The target was a bacterial DUF308 domain-containing protein.

Target sequence: MTTPPRVAWLKSYYAIRAAFSVVWVTAVLTLSDMPAVLHLLLLLYPLWDAGANAVDAHRNGGFARNPSQALNTAVSIAMAIAVALTLRHSLNAVLAAYGVWATLTGVLQLATGVRRRKISNGQWPMILSGAQSTVAGLMFFKQAHAPEVPDMSVIAYYSAFGAVYFLISALWLTVAEARTRD

Starting minibinder sequence: SPDGRRELRALRRIIRRMIRIFRRVLRILKRKYREAVAEGSAEGAYKAEQYGIMIMATINIIALLKPLLEEAN

A model of the two together, with the target as the first chain:
Amino acid sequence: MTTPPRVAWLKSYYAIRAAFSVVWVTAVLTLSDMPAVLHLLLLLYPLWDAGANAVDAHRNGGFARNPSQALNTAVSIAMAIAVALTLRHSLNAVLAAYGVWATLTGVLQLATGVRRRKISNGQWPMILSGAQSTVAGLMFFKQAHAPEVPDMSVIAYYSAFGAVYFLISALWLTVAEARTRD
Amino acid sequence: SPDGRRELRALRRIIRRMIRIFRRVLRILKRKYREAVAEGSAEGAYKAEQYGIMIMATINIIALLKPLLEEAN
Repeated sequence: MTTPPRVAWLKSYYAIRAAFSVVWVTAVLTLSDMPAVLHLLLLLYPLWDAGANAVDAHRNGGFARNPSQALNTAVSIAMAIAVALTLRHSLNAVLAAYGVWATLTGVLQLATGVRRRKISNGQWPMILSGAQSTVAGLMFFKQAHAPEVPDMSVIAYYSAFGAVYFLISALWLTVAEARTRD
Repeated sequence: SPDGRRELRALRRIIRRMIRIFRRVLRILKRKYREAVAEGSAEGAYKAEQYGIMIMATINIIALLKPLLEEAN
């Protein structure tokens, strides 16, 4: 029995997103003492997110059939611009931008997960991850307005939980497939 | 099919190991949360907020893995 093409894509997609997140998190936690590298990593994440959403939309009938992915792509591009601009000011400003982004994308991810729940049982981890992203975003925004220079490792910690949610999403689909073969 | 049964057994082992790992992570986070609170400072309060959110995320992960383990039976 072969995996349906859409389910096979989602498993690969979640695995690739998880792999990127693990590498990115490791880089932030180990190389954050190098400001040029940290700045590049902070810019890379939203660019990657934009690209990933665009490829997902393209693989599933394009932006017109995937309005949430289209919006996520646009928001992530806007975030990349915001990071490029705020890096000239302070890490507090960058963290505030990440706070807004995490909140907005968290809400959009919740909406996507709820909609996709009707056609796939593997979306529940994305729903919880979207809720977590929303809460984390509000906390980043609060921390950005504190007088202290923020430790940007906080973004890496929440990205690590995101990676786990991607892995659980892939695992859930894998279990579902194995049950149909049993 | 025998392939499906072998796959489900392997998946159950992986999921059980993940649950054990995240239970250990939860214990560590709870300890660090208590240490952050005990500092009694603004920095300690900030750390405690971060650990608290991570604790809730870890609880959610374990809560997702338990029914997944049941699905693999």

All structures and binding outcomes described here were computed, and none was tested by experiment.

The first design carried E7D, and its complex with the target was predicted to be about as tight as the starting one. Glu7, in the binder's first helix, had rested against target Ala178 and formed a salt bridge with target Arg181. The shorter aspartate kept the salt bridge but lost the alanine contact, apparently at little cost. The starting binder remained the current lead.

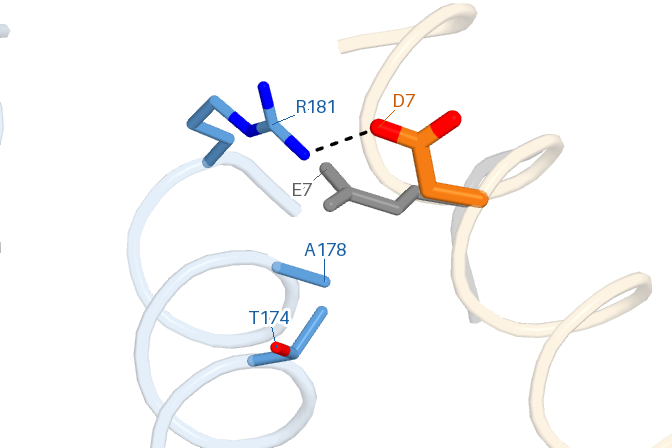
E7D near target Thr174, Ala178 and Arg181, with the old side chain in gray, the new one in orange and target residues in blue. In every panel, a dashed line is a polar contact in that particular model; a bond that most other predictions lack is treated as absent in the text.

Predicted affinity for the target improved after A57F. Ala57, in the binder's second helix, had touched only target Phe161. Phenylalanine kept that neighbor and also reached target Gln132, Val135 and Tyr158, suggesting that its ring filled a largely nonpolar space that a methyl group left open. This design became the current lead.

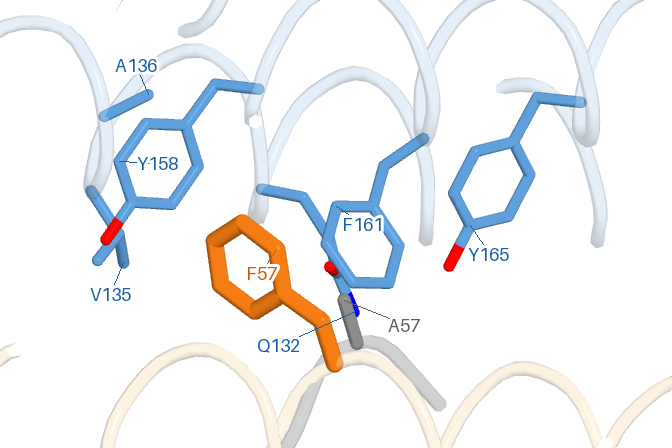
A57F among target Gln132, Val135, Tyr158 and Phe161.

With F57Y/L68R, computed binding came out far weaker than for the current lead. Binder Tyr57 formed a hydrogen bond to the backbone of target Gln132 but lost contact with Val135. Farther along the second helix, Leu68 had nestled against target Leu171, Trp172 and Val175, whereas arginine met only Trp172. Binder Glu71 also traded its salt bridge with target Arg179 for contact with Trp172. Both replacements brought polar groups into mostly hydrophobic surroundings, so either could have contributed, and neither was kept.

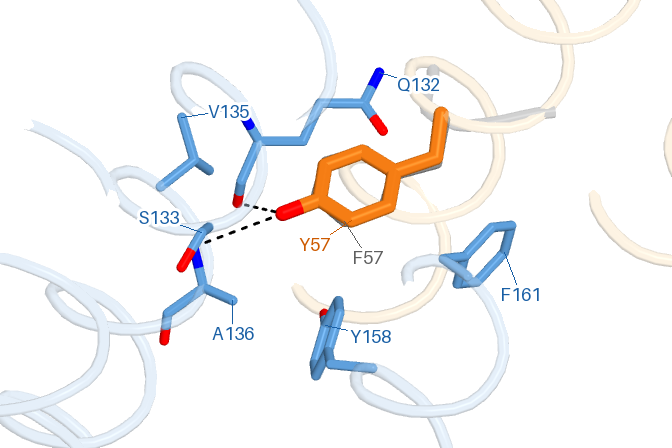
F57Y beside target Gln132, Val135, Tyr158 and Phe161.

According to the structural model, G4S/E71M left binding essentially unaffected. Gly4, early in the binder's first helix, had only grazed the target, while serine lay against target Arg181 and Asp182. Binder Met71 gave up the glutamate's salt bridge and backbone hydrogen bond to target Arg179, stayed against Val175 and added Trp172 and Ala176. Binder Ser1 lost a hydrogen bond to the backbone of target Arg181. Gains and losses may have balanced, and the current lead stood.

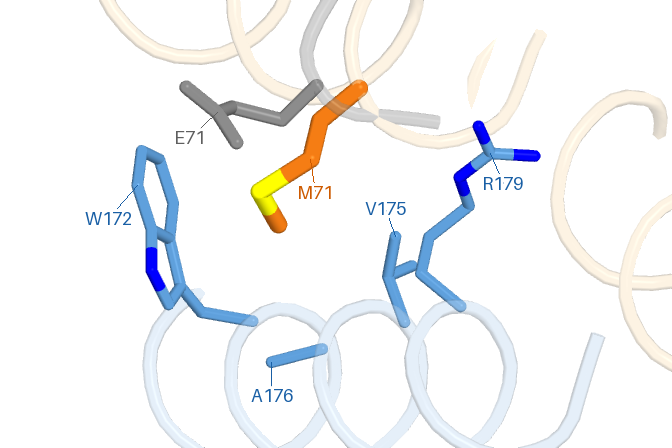
E71M near target Trp172, Val175, Ala176 and Arg179.

The complex formed with the binder bearing L68R/A72S was predicted to be much looser than with the current lead. Binder Arg68 again touched target Trp172 without Leu171 or Val175, and binder Glu71 again lost its salt bridge. At the end of the second helix, Ala72 had sat against target Val175, but serine merely brushed target Arg179. The pair thus removed nonpolar contacts around Val175, a plausible cause of the drop, and was discarded.

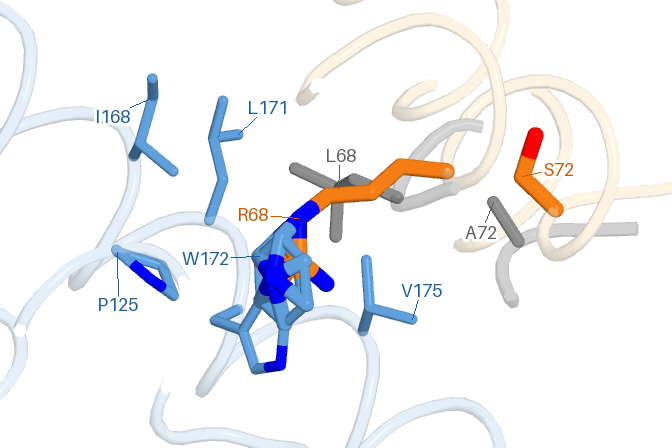
L68R/A72S with target Ile168, Leu171, Trp172 and Val175.

Modeled affinity after E49Q/L68A was sharply reduced. In the binder's second helix, neutral Gln49 lay against target Met139 but lacked the salt bridge that Glu49 had made with target Lys142. Binder Ala68 retained only target Trp172 among the leucine's partners, and binder Pro67 now touched that ring too. The lost charge pair and the lost hydrophobic bulk could both have mattered. Neither replacement was carried forward.

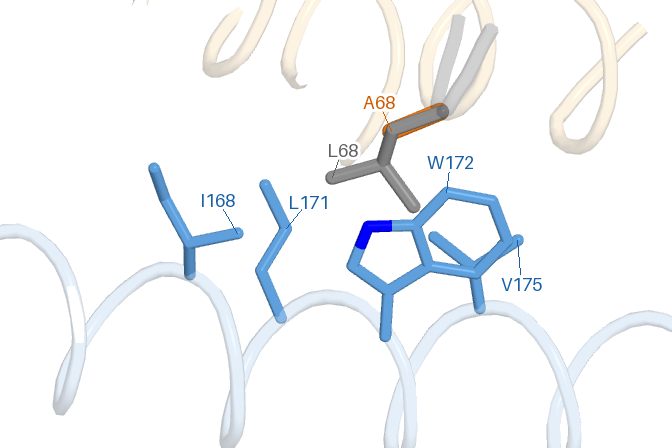
L68A facing target Ile168, Leu171, Trp172 and Val175.

With L11I/A72L, predicted binding came out far weaker than for the current lead. Leu11, in the binder's first helix, had contacted target Thr174 and Val175, and isoleucine kept only Val175. Binder Leu72 touched that same valine, as alanine had. These modest contact changes did not explain so large a loss, although altered branching or added bulk may have fitted poorly. The design was set aside.

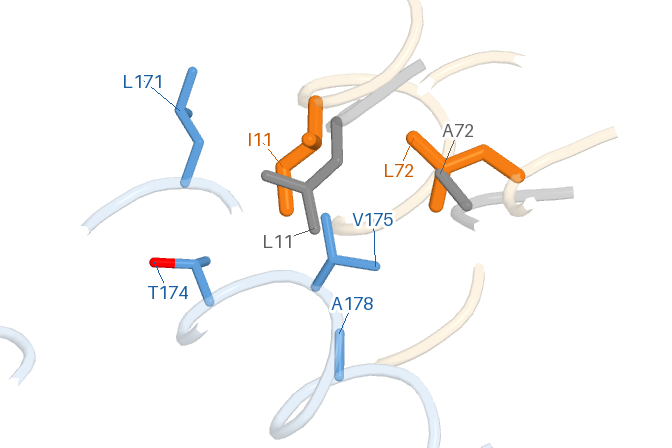
L11I/A72L around target Leu171, Thr174, Val175 and Ala178.

According to the structural model, E49D/L68Q decreased binding. Binder Asp49 preserved the negative charge but made no lasting contact, probably being too short to reach target Lys142. Binder Gln68 kept target Trp172 and lost Leu171 and Val175, whose hydrocarbon side chains offer little to a polar amide. The two effects could not be separated, and the current lead was retained.

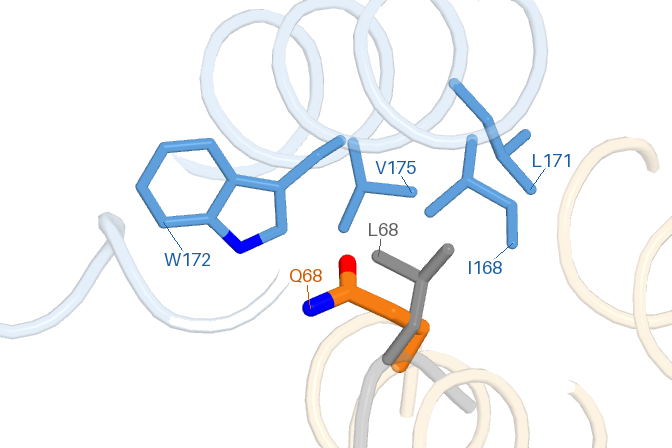
L68Q beside target Ile168, Leu171, Trp172 and Val175.

The complex with the binder bearing Y46R was expected to be about as tight as with the current lead. Tyr46, in the binder's second helix, had leaned on target Gln143 and formed a hydrogen bond with it. Arginine instead made a salt bridge with target Glu148, while binder Gln50 lost its hydrogen bond to target Tyr158. The exchange of polar interactions seemed roughly even, and Tyr46 stayed.

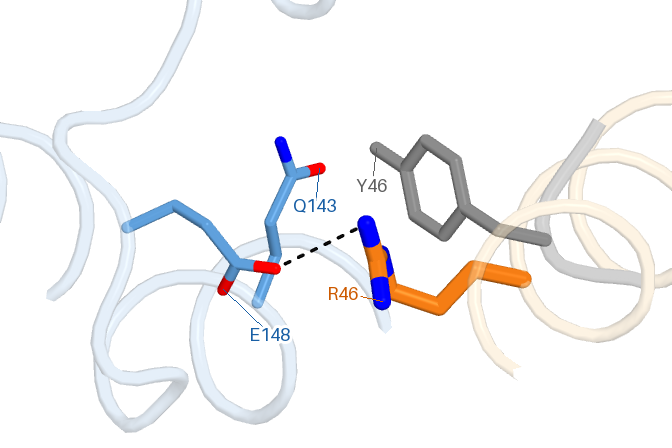
Y46R with target Gln143 and Glu148.

Computed affinity for the target improved after G4S/P67K. Binder Ser4 again settled against target Arg181 and Asp182, and binder Ser1 again lost a hydrogen bond to the Arg181 backbone. In the second helix, Pro67 had made no persistent contact, and lysine only skimmed target Trp172. Binder Glu71 gained contact with Trp172 while losing its salt bridge and backbone hydrogen bond to target Arg179. The contacts gave no clear reason for the gain. Removing a proline may have eased strain in the helix, but P67K was never tried alone. Both replacements entered the current lead alongside A57F.

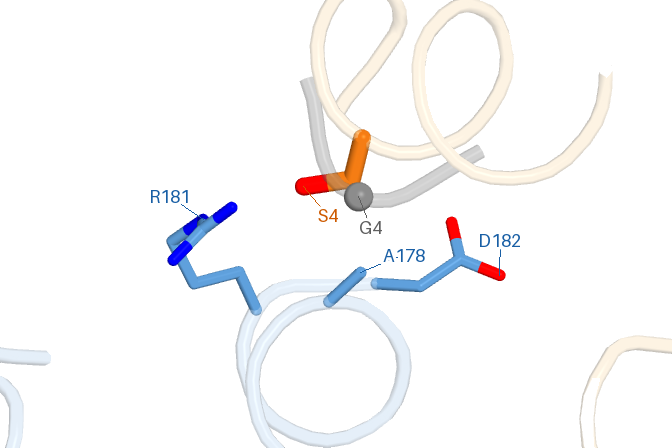
G4S near target Ala178, Arg181 and Asp182.

With I53V, modeled binding came out about equal to that of the current lead. In the binder's second helix, valine reached target Val135, Met139 and Tyr158 just as isoleucine had. The site appeared to tolerate a slightly smaller branched side chain without gaining from it, and Ile53 was kept.

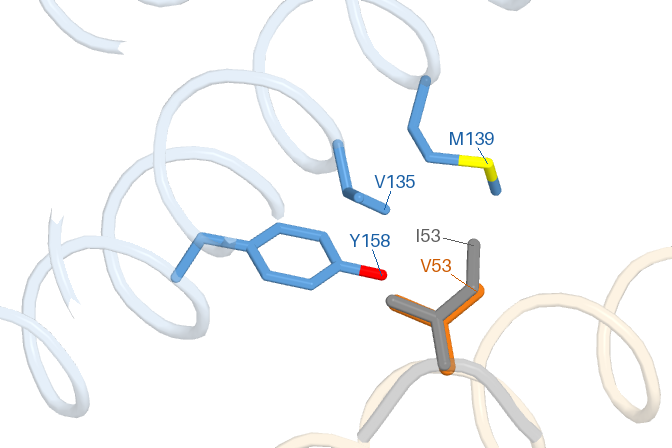
I53V against target Val135, Met139 and Tyr158.

According to the structural model, S4D/I15L decreased binding. Binder Asp4 gained a salt bridge with target Arg181 but lost contact with target Asp182, perhaps through repulsion between like charges. Position 15, also in the first helix, remained peripheral, its faint contact moving from target Val175 to Leu171. Binder Glu7 lost target Ala178, and binder Glu71 exchanged target Trp172 for a backbone hydrogen bond to Arg179. Neither replacement could be singled out, and both were dropped.

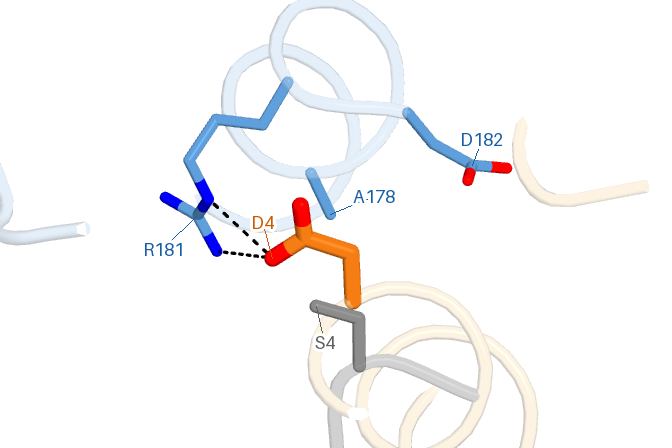
S4D beside target Ala178, Arg181 and Asp182.

The complex with the binder bearing L68F was predicted to be looser than with the current lead. The ring kept target Trp172 but contacted Pro125 and Ile168 in place of Leu171 and Val175. Binder Met18 and Ala72 lost their respective contacts with those last two residues, although binder Ile15 gained Leu171 and binder Gln50 gained target Met139. This single replacement suggested that position 68 depended on shape as well as hydrophobicity. Leu68 was retained.

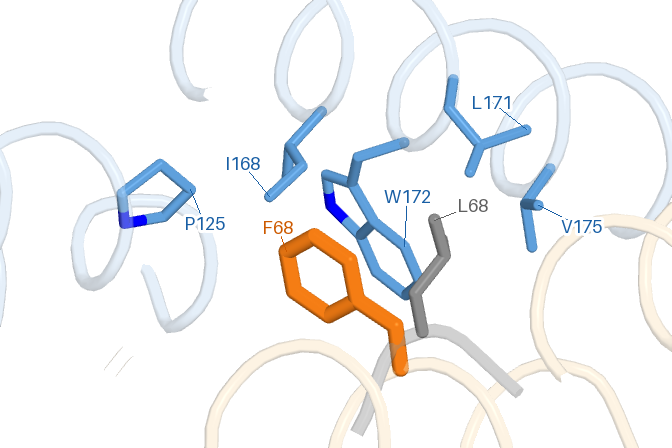
L68F among target Pro125, Ile168, Leu171, Trp172 and Val175.

Predicted affinity after L8Y/E71R was reduced. Tyr8, in the binder's first helix, kept the leucine's contacts with target Ala178, Arg179 and Asp182 and added hydrogen bonds to them. Binder Ser4 swapped its packing against target Arg181 and Asp182 for a hydrogen bond to the latter, and binder Glu7 lost target Ala178. Binder Arg71 stayed against target Trp172 and made a backbone hydrogen bond to target Arg179, but brought its positive charge close to that arginine. Repulsion or disturbed packing may have outweighed the new bonds, and the pair was not adopted.

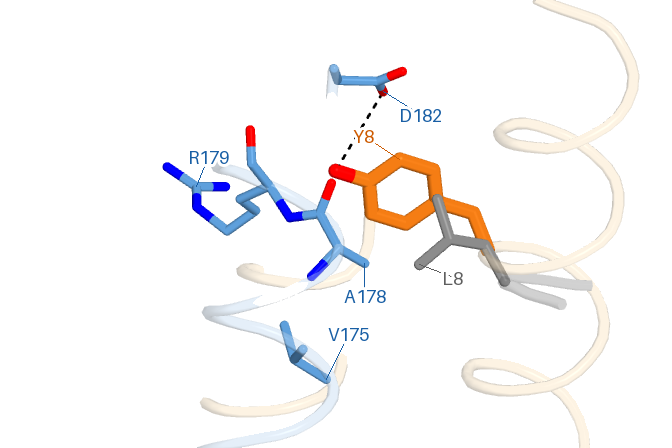
L8Y near target Val175, Ala178, Arg179 and Asp182.

With M54Y, computed binding came out level with that of the current lead. Met54, in the binder's second helix, had touched target Tyr158 and Phe161, whereas tyrosine touched Tyr157 and Phe161. Binder Gln50, Ile53 and Phe57 also lost their interactions with target Tyr158. The new aromatic contact may have offset these losses, and Met54 stayed.

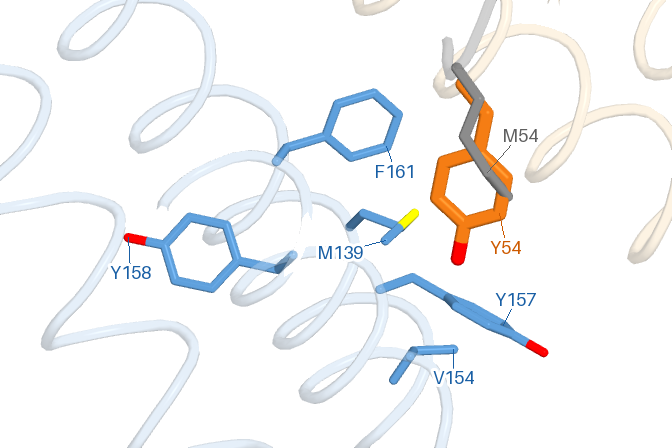
M54Y with target Tyr157, Tyr158 and Phe161.

According to the structural model, L68I decreased binding. Isoleucine kept target Trp172 and Val175 but missed Leu171, where binder Ile15 again took the place of Met18. Because isoleucine matches leucine in size, its branching nearer the backbone probably accounted for the poorer fit. The current lead was unchanged.

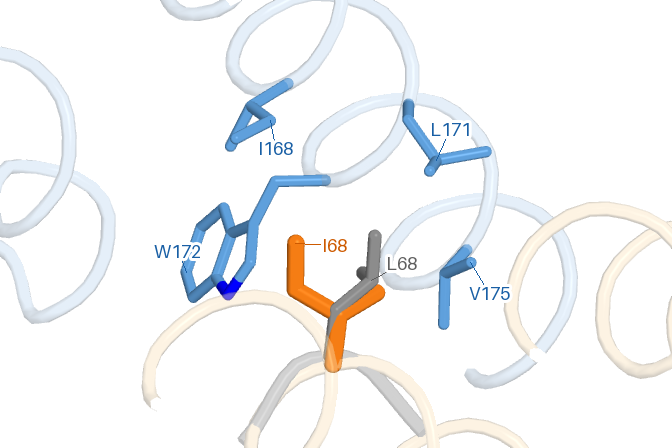
L68I facing target Ile168, Leu171, Trp172 and Val175.

The best design overall carried G4S/A57F/P67K. It was predicted to bind far better than the starting binder, and its interface was modeled with confidence.

Final binder sequence: SPDSRRELRALRRIIRRMIRIFRRVLRILKRKYREAVAEGSAEGAYKAEQYGIMIMFTINIIALLKKLLEEAN

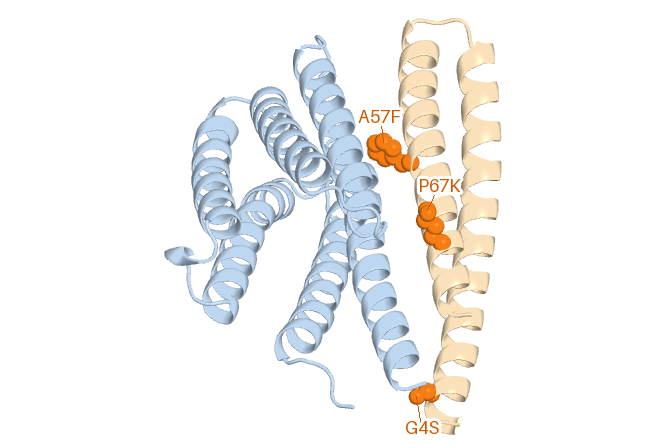
The whole final complex, with the target in pale blue, the binder in pale orange and the side chains from G4S/A57F/P67K as orange spheres.

For this target, the predictions favored a closely fitted hydrophobic face on the binder's second helix. Position 57 did best with phenylalanine, which reached target Gln132, Val135, Tyr158 and Phe161. Position 68 did best with leucine, the only side chain tried there that spanned target Leu171, Trp172 and Val175. Binder Leu11, Met18, Phe22, Ile53, Met54, Ile61, Leu64, Leu65 and Ala72 extended the nonpolar surface, though several were never varied. Around it, the favored binder had Ser4 together with Lys67 and kept Leu8, with Glu7 and Glu49 paired to target Arg181 and Lys142, respectively. Binder positions 7, 46, 53 and 54 tolerated the replacements tried.

The predictions disfavored differently shaped hydrophobic side chains at position 68. On the weaker evidence of paired replacements, they also argued against small, polar or charged residues there, tyrosine at 57, changes to Leu11 or Ala72, loss of the Glu49 salt bridge, and placing like charges beside target Arg179 or Asp182.